# Substitutions in a nanobody designed against peptide deformylase

The target is peptide deformylase: MSIRRVRIIGDPVLRTPAEEVKEVTKELIELRQDLIDTMLEANGLGLAANQIGVLKKVAVINVEEIGVGKGIKVLVNPVVIFVEDTQNEEEGCLSIPGLYAELERPYFVKVEALEFKGKKLKPVTIEAEDLYARALLHEIDHLNGILFVDRMEEERRRILLARWQEERKRSLL

The starting nanobody, numbered sequentially along its chain: EVQLVESGGGVVQPGGSLRLSCVASRIGFGIKYMAWYRQTPGNQRDWLATILSADKTYYADSVKGRFTVSRDNAKNTVYLQMNSLRPEDTALYYCRDIGLLYWGQGTLVTVSS

Predicted structure:
Amino acid sequence: MSIRRVRIIGDPVLRTPAEEVKEVTKELIELRQDLIDTMLEANGLGLAANQIGVLKKVAVINVEEIGVGKGIKVLVNPVVIFVEDTQNEEEGCLSIPGLYAELERPYFVKVEALEFKGKKLKPVTIEAEDLYARALLHEIDHLNGILFVDRMEEERRRILLARWQEERKRSLL
Amino acid sequence: EVQLVESGGGVVQPGGSLRLSCVASRIGFGIKYMAWYRQTPGNQRDWLATILSADKTYYADSVKGRFTVSRDNAKNTVYLQMNSLRPEDTALYYCRDIGLLYWGQGTLVTVSS
């Protein structure tokens, strides 16, 4: 349908857990398309509904770019059910433009979700590792009102956000 | 700040080969999640290839078997080896850091007689 405004850290919607999707509605189908269109326009790897101001548990990931699938994966009501091992790589977020920091995440994850099958939602189990695992965890965090910086030790988070805010203020002048 | 710089583009005859390079400016971090794209005038960028950690690689059907992506972490560089080039491979080629969401500025490849 259309490109939506990506919400930036400070907007309360990014801190509000989204609601589970109960059924396929016209609004849900429109949300799915808006997420896909907005993610691609913003050059993102993934996007969660919270990031466009909608509190439904829907997220999208460009699995083709990751090399683990075709096109864009649409996840409804995703839940992490298993994690194993660790990785430590830089992570960024469309909702905190220009902030990049190392973040430890599980290396392997199993996620249960619903996926579209025509007009219905069907259960799926996703096993992911490496970047796909990081992307899944990042988007699921968004749906729970969690930003990736919230996973950091508090003093580090405070310092990084203070620096980010200062740099953002200067660039807007 | 990370800057991605592509090089190695140029003019080549059909059937020829080129190797593109993408150098990341930030020392101290590996180039873990990198992709190559190309774009022709008036069209969207097309995904070509991805290299992830442990050098796992993936390719679009249009280039599989002809293009190879590789990485040299010591040089902070990702390569795209392009063989058996065709006129339809003429495009502006970009590298992209998938994890950090950066694009390079592109390098032009022209395949013509």
């Amino acid at each position: 349908m259309s490109i939506r405004r990506v919400r930036i850290i400070g907007d309360p919607v990014l801190r509000t857990p989204a609601e589970e999707v109960k059924e396929v509605t016209k609004e849900l189908i429109e949300l799915r398309q808006d997420l896909i269109d907005t993610m691609l326009e913003a050059n993102g790897l993934g996007l969660a509904a919270n990031q466009i101001g909608v509190l439904k548990k829907v997220a999208v990931i460009n699995v083709e770019e990751i090399g683990v699938g075709k096109g864009i994966k649409v996840l409804v009501n995703p839940v992490v059910i298993f994690v194993e091992d660790t990785q430590n790589e830089e992570e960024g977020c469309l909702s905190i433009p220009g902030l990049y920091a190392e973040l430890e995440r599980p290396y392997f994850v199993k996620v249960e979700a619903l996926e579209f099958k025509g007009k219905k939602l069907k259960p799926v189990t996703i096993e992911a590792e490496d970047l796909y695992a990081r992307a899944l965890l990042h988007e699921i965090d968004h749906l729970n009102g969690i930003l990736f910086v919230d996973r950091m030790e508090e003093e580090r988070r405070r310092i990084l956000l203070a620096r980010w805010q200062e740099e953002r203020k200067r660039s807007l002048l | 700040e990370v800057q991605l710089v592509e090089s190695g583009g140029g003019v080549v005859q059909p059937g020829g080969s080129l190797r593109l390079s993408c150098v990341a400016s930030r020392i101290g971090f590996g180039i873990k999640y990198m992709a190559w794209y190309r774009q022709t005038p008036g069209n969207q960028r097309d995904w070509l290839a991805t290299i992830l950690s442990a050098d796992k690689t993936y390719y679009a059907d249009s280039v599989k078997g002809r293009f190879t992506v590789s990485r040299d972490n010591a040089k902070n560089t990702v390569y795209l080896q392009m063989n058996s080039l065709r006129p339809e491979d003429t495009a502006l080629y970009y590298c992209r850091d998938i994890g950090l969401l950066y694009w390079g500025q592109g390098t032009l490849v022209t395949v013509s007689s």

Every structure and effect on binding here comes from a computer prediction, and none has been measured.

## 1. R26L

The starting nanobody is our first baseline. Its R26, in CDR1, forms a salt bridge with target E90. Predicted annotation for R26L: affinity-reducing.

Leucine finds no lasting contact, and binder L100 also comes away from target E90. The likely cost is the positive charge that paired with this glutamate.

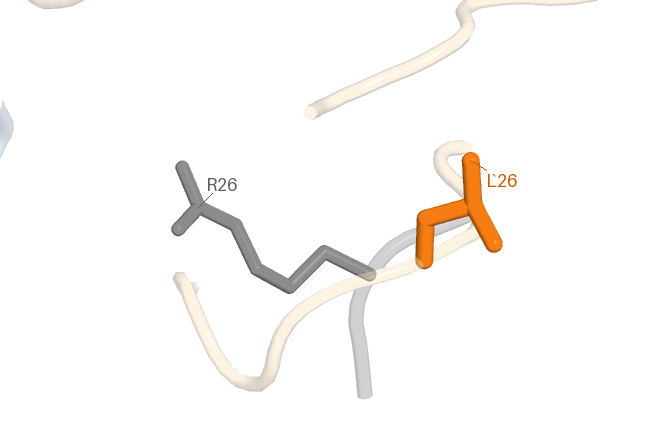
R26L, with the old binder overlaid on the new pose (old side chain gray, new one orange; target residues are blue in these close-ups, but none is near enough to appear here). Here and below, any dashes link polar atoms that lie close in one sampled model; the description keeps to bonds found in a majority of the models.

## 2. L52F

Here L52F is examined, at a CDR2 leucine that rests against target L131. Predicted binding is greatly diminished by it.

No reliable bound arrangement emerges. Phenylalanine is a chemically reasonable neighbour for a leucine, and without contacts to inspect, the cause stays open.

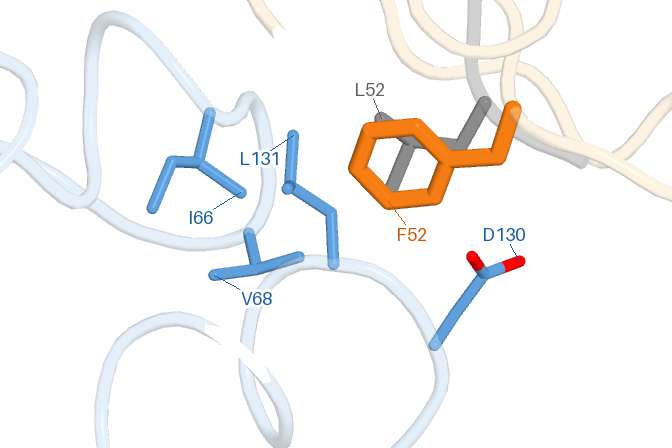
L52F beside target I66, V68, D130 and L131.

## 3. R26Q

R26Q replaces the arginine that pairs with target E90 with a neutral, polar side chain. Owing to this substitution, the modelled complex weakens.

Glutamine makes no persistent contact either. With both a greasy and a polar replacement falling short, arginine's charge and reach probably matter more than polarity alone.

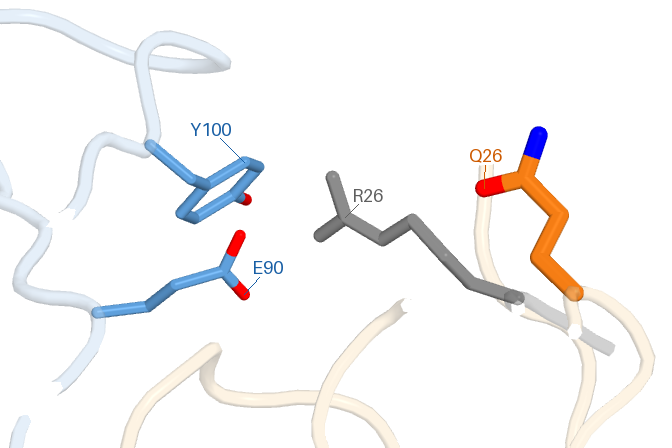
R26Q with target E90 and Y100.

## 4. Y58D

Y58, in CDR2, lies against G67 in a target loop. Were the binder to take on Y58D, the expected result would be a loss of binding.

Aspartate still touches G67, and binder Y33 gains packing against target D130. However, a small carboxylate probably covers the exposed backbone of a glycine less well than a ring, and it adds negative charge facing an acidic surface.

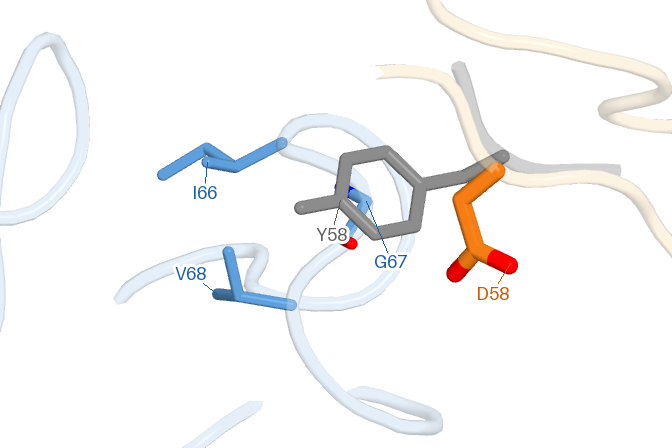
Y58D next to target I66, G67 and V68.

## 5. R96K

R96, in CDR3, packs against target E65, forms a salt bridge with it and hydrogen-bonds to the backbone of target N43. R96K keeps the charge. Predicted verdict: loss.

Lysine retains all these interactions, so the contacts alone do not explain the drop. Arginine's broad, flat guanidinium group may serve two partners with better geometry than a single amino group.

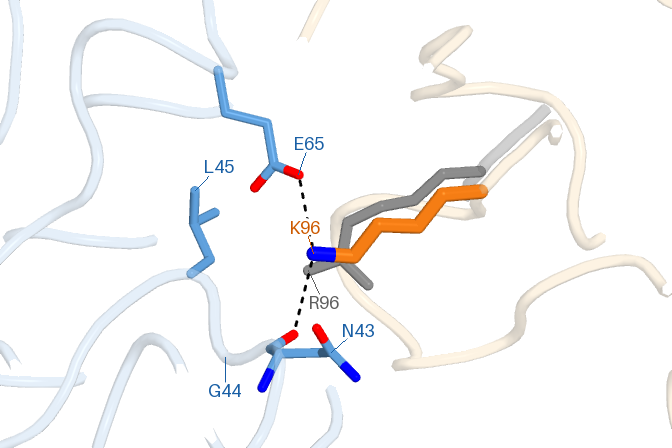
R96K with target N43, G44, L45 and E65.

## 6. R96G and L101A

This design trims two CDR3 residues: R96, the partner of target N43 and E65, and L101, which touches target G44 and L94. The binder with R96G and L101A is predicted to be a much weaker hit than the baseline.

The model cannot place it with confidence. Removing the arginine's salt bridge and hydrogen bond is a plausible cause, though the two substitutions are not separated here.

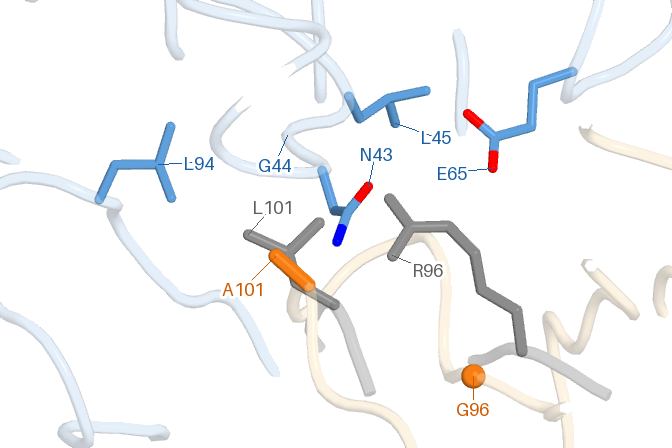
R96G and L101A near target N43, G44, L45, E65 and L94.

## 7. I98R and L100V

In CDR3, I98 nestles against target L45, E65 and L131. Binder L100 packs against target E90 and Y100 and makes a backbone hydrogen bond to that tyrosine. Predicted annotation for I98R with L100V: strongly affinity-reducing.

No dependable pose remains. Arginine may be hard to accommodate between two target leucines, and valine may be too short to replace L100's packing. Either or both could be responsible.

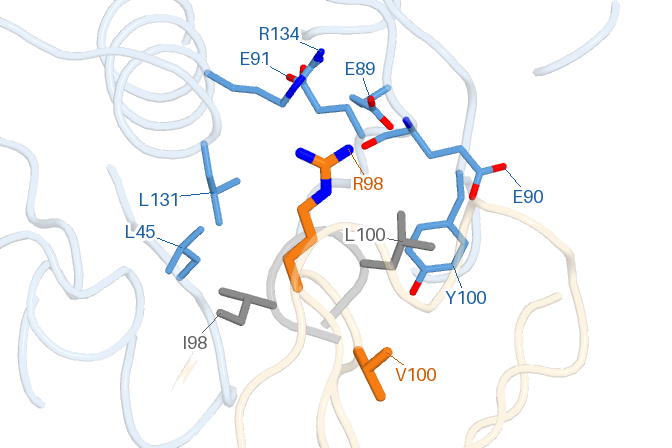
I98R and L100V overlaid on the earlier pose, with target residues including L45, E90, Y100 and L131.

## 8. Y33F and L52I

Here Y33F and L52I are examined together. Y33, in CDR1, hydrogen-bonds to target Q87 and D130 and packs against E89 and L131, while binder L52 also touches L131. Predicted binding is sharply diminished by the pair.

The binding mode becomes uncertain. Phenylalanine lacks the hydroxyl for tyrosine's side-chain hydrogen bonds, and isoleucine branches closer to the backbone than leucine. Both look conservative, but they disturb the same patch, and neither can be singled out.

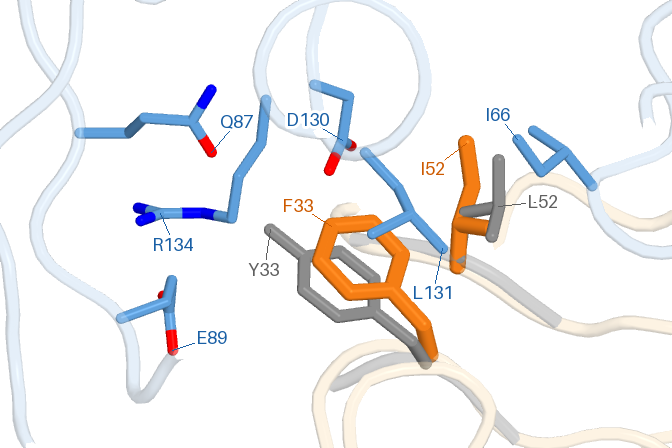
Y33F and L52I overlaid on the earlier pose, with target residues including Q87, E89, D130 and L131.

## 9. R26N and S53A

R26 pairs with target E90, and S53, in CDR2, hydrogen-bonds to target D130. Owing to R26N and S53A together, the modelled complex weakens drastically.

There is no trustworthy pose to inspect. Losing a charge and a hydroxyl takes away partners for two separate target carboxylates, and those costs may add up.

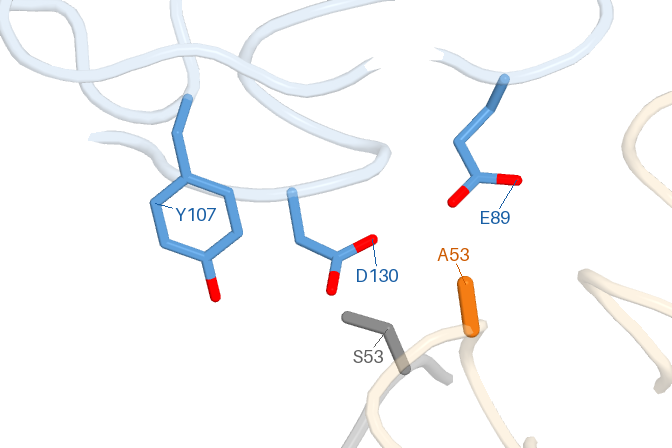
S53A with target E89, Y107 and D130.

## 10. T50N

T50, in CDR2, hydrogen-bonds to the backbone of target E65. Were the binder to take on T50N, the expected result would be a severe loss of binding.

The prediction settles on no convincing complex. Asparagine can donate hydrogen bonds too, but a backbone partner has little freedom to move, so the longer side chain may put its donor in an unsuitable place.

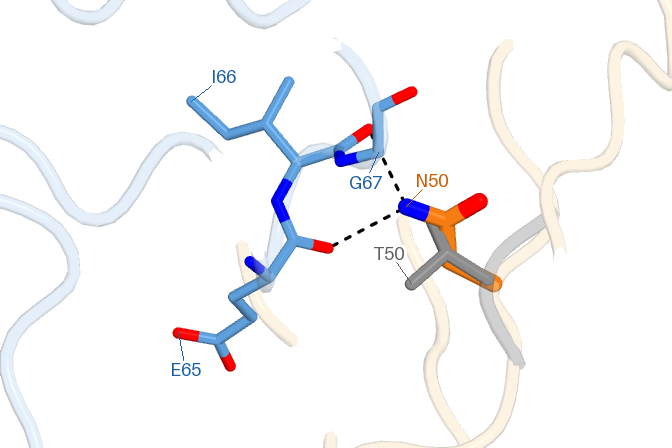
T50N beside target E65, I66 and G67.

## 11. G99Y and L101I

In CDR3, G99 only grazes target G92, while L101 sits against target G44 and L94. This design combines G99Y with L101I. Predicted verdict: loss.

The new tyrosine packs against target E91, G92, Y100 and L131 and makes a backbone hydrogen bond to Y100. Isoleucine trades the leucine's packing for a backbone hydrogen bond to target N43. Meanwhile, binder R96 stops packing against E65, and binder L100 loses both its E90 packing and its hydrogen bond to Y100. The new contacts seem to come at the expense of established ones.

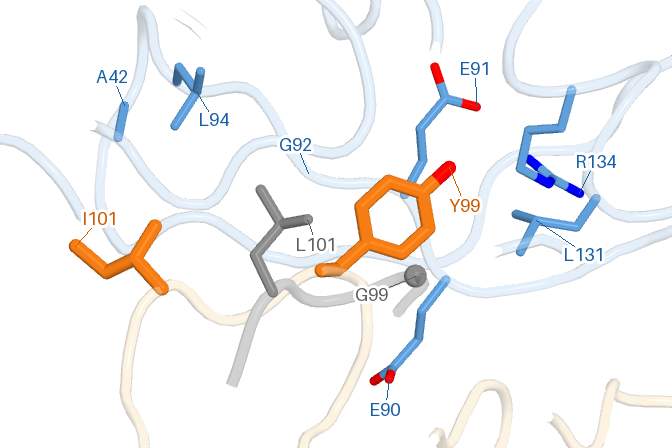
G99Y and L101I with target residues including E91, G92, L94 and L131.

## 12. Y102F

Binder Y102, at the end of CDR3, packs against target Y100. The binder with Y102F is predicted to be a stronger hit than the baseline.

Phenylalanine keeps that packing, although binder L100 loses its backbone hydrogen bond to the same tyrosine. No new contact explains the gain; perhaps the ring is all this spot needs. Y102F becomes part of the baseline.

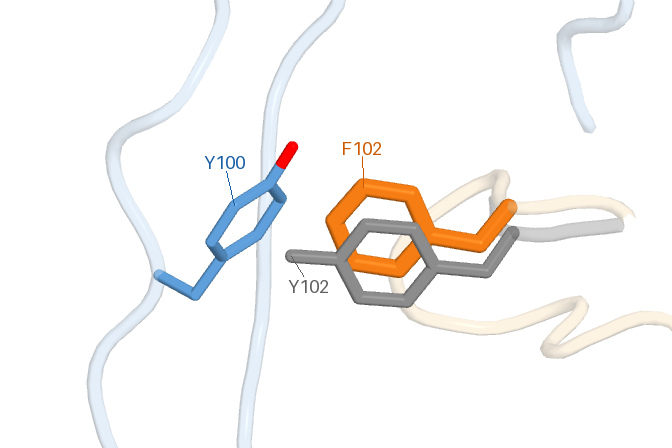
Y102F against target Y100.

## 13. S53G

S53G removes the CDR2 side chain that hydrogen-bonds to target D130. Predicted annotation for S53G: affinity-reducing.

Glycine hardly reaches D130. Binder Y33 picks up a hydrogen bond and packing there, and I98 meets target I66, but packing is lost between binder Y33 and target E89, W47 and G67, and L52 and L131. The serine probably helps hold this region in register.

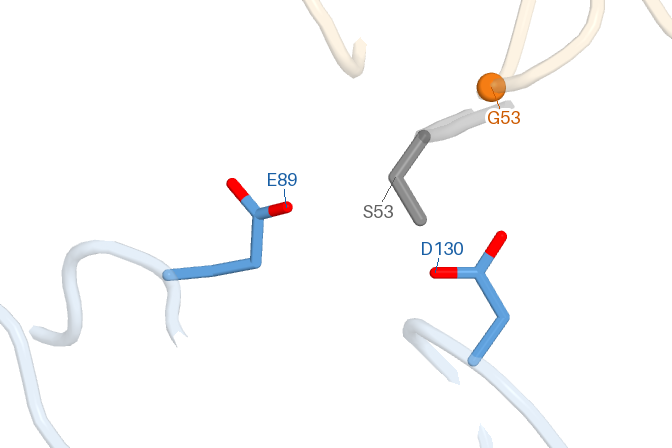
S53G with target E89 and D130.

## 14. L52W

Here L52W is examined. In the current baseline, L52 packs against target D130 and L131. Predicted binding is greatly enhanced by the substitution.

Tryptophan keeps both contacts, extends to target I66 and V68, and hydrogen-bonds to the I66 backbone. Binder Y33 gains a hydrogen bond to D130, S53 switches from D130 to target E89, and L100 recovers its backbone bond to target Y100, though L101 leaves target L45.

Phenylalanine fared badly here on the earlier baseline, so being aromatic is apparently not enough. The indole's wider span and its NH donor may make the difference. L52W is carried forward.

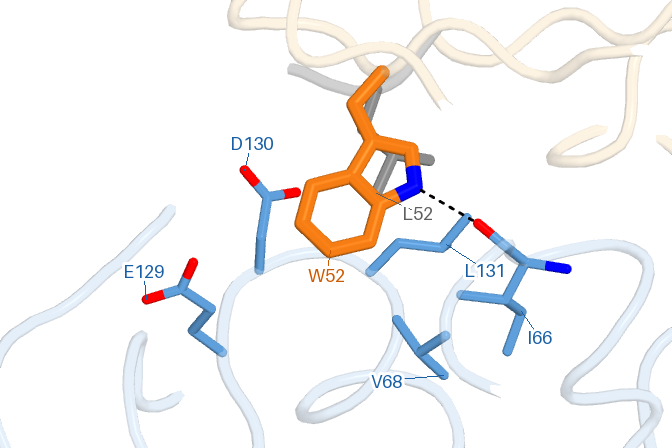
L52W among target I66, V68, E129, D130 and L131.

## 15. Y33M and G99K

Y33 now packs against target E89 and L131 and hydrogen-bonds to D130, while binder G99 has no consistent contact. Owing to Y33M and G99K together, the modelled complex weakens greatly.

No credible pose is found. Methionine offers neither ring nor hydroxyl, and lysine may restrict a CDR3 bend that glycine allows. Their individual shares are unknown.

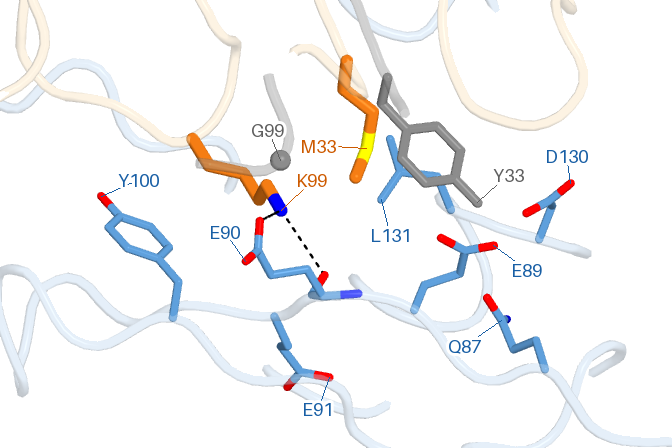
Y33M and G99K with target residues including E89, Y100, D130 and L131.

## 16. Y33N

This design changes only Y33, the partner of target E89, D130 and L131. Were the binder to take on Y33N, the expected result would be a major loss of binding.

Its placement on the target is unresolved. Asparagine is polar but probably too short to bridge these residues. Together with the paired substitutions to phenylalanine and methionine, this suggests a need for both ring and hydroxyl.

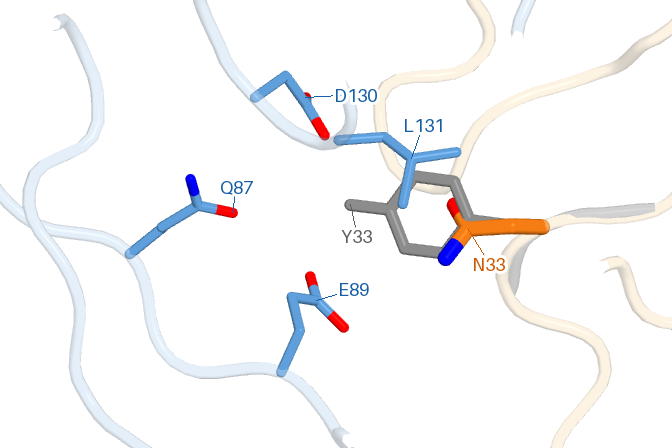
Y33N overlaid on the earlier pose, with target Q87, E89, D130 and L131.

## 17. Y58F and L101G

Binder Y58 covers target G67, and L101 now packs only against target G44. This design combines Y58F with L101G. Predicted verdict: gain.

Phenylalanine stays on G67, glycine just brushes target N43, and binder R96 loses its packing against N43. The contacts do not account for the improvement, and neither substitution can claim it alone. Still, the hydroxyl at 58 and the side chain at 101 appear dispensable in this setting. Both substitutions join the baseline.

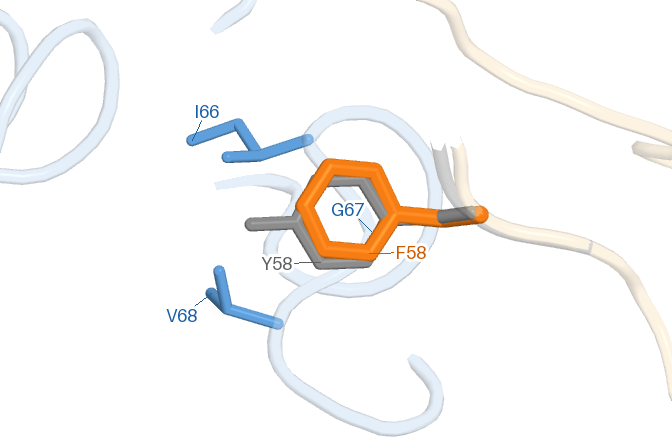
Y58F next to target I66, G67 and V68.

## 18. R96E

R96E reverses the charge of the residue that pairs with target E65 and hydrogen-bonds to the N43 backbone. The binder with R96E is predicted to be a weaker hit than the baseline.

The new glutamate loses those interactions and sits close to E65, where like charges should repel. Framework residue W47 also stops packing against E65. The baseline keeps its arginine.

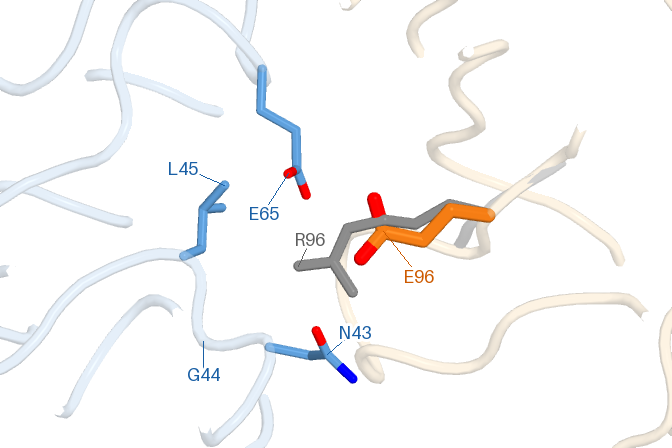
R96E with target N43, G44, L45 and E65.

## What this target wants from a binder

The best design carries L52W, Y58F, L101G and Y102F. It has a confidently modelled interface and is predicted to bind far better than the starting nanobody.

Its sequence is: EVQLVESGGGVVQPGGSLRLSCVASRIGFGIKYMAWYRQTPGNQRDWLATIWSADKTFYADSVKGRFTVSRDNAKNTVYLQMNSLRPEDTALYYCRDIGLGFWGQGTLVTVSS

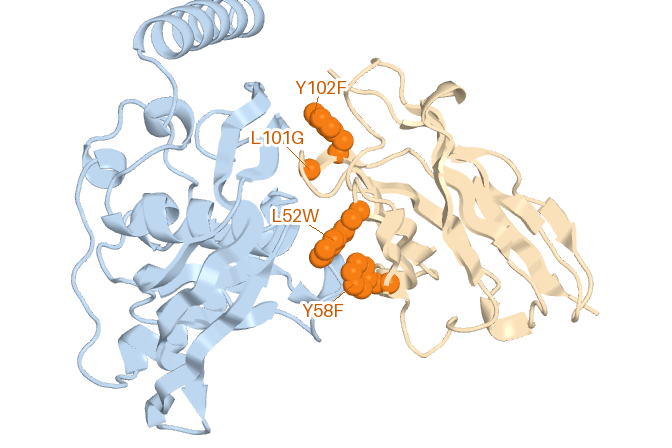
The final complex, with the target pale blue, the binder pale orange and the side chains that differ from the start as orange spheres.

The predictions favor positive charges and hydrogen-bond donors facing this acidic surface. Around target E65, that means arginine at binder position 96 and threonine at 50, supported by framework Y37 and W47. Binder K32 and K56, never varied, pair with target E89 and E129. Arginine is also preferred at 26 in the starting design, although its salt bridge is not among the final contacts.

Around target D130 and L131, the predictions favor rings that both pack and donate a hydrogen bond: tyrosine at 33 and tryptophan at 52, the substitution with the largest computed gain. Serine suits 53, where it ends up bonded to target E89. Binder I98 and L100 supply further packing, though they were only varied together. Plain phenylalanine rings suffice at 58, over target G67, and at 102, against target Y100. The best design has glycine at both 99 and 101.

The predictions argue against acidic residues at 58 or 96, against replacing Y33, and against assuming that similar side chains are interchangeable, as R96K, T50N and L52F show. Extra contacts are also best avoided when they displace those already holding the interface together.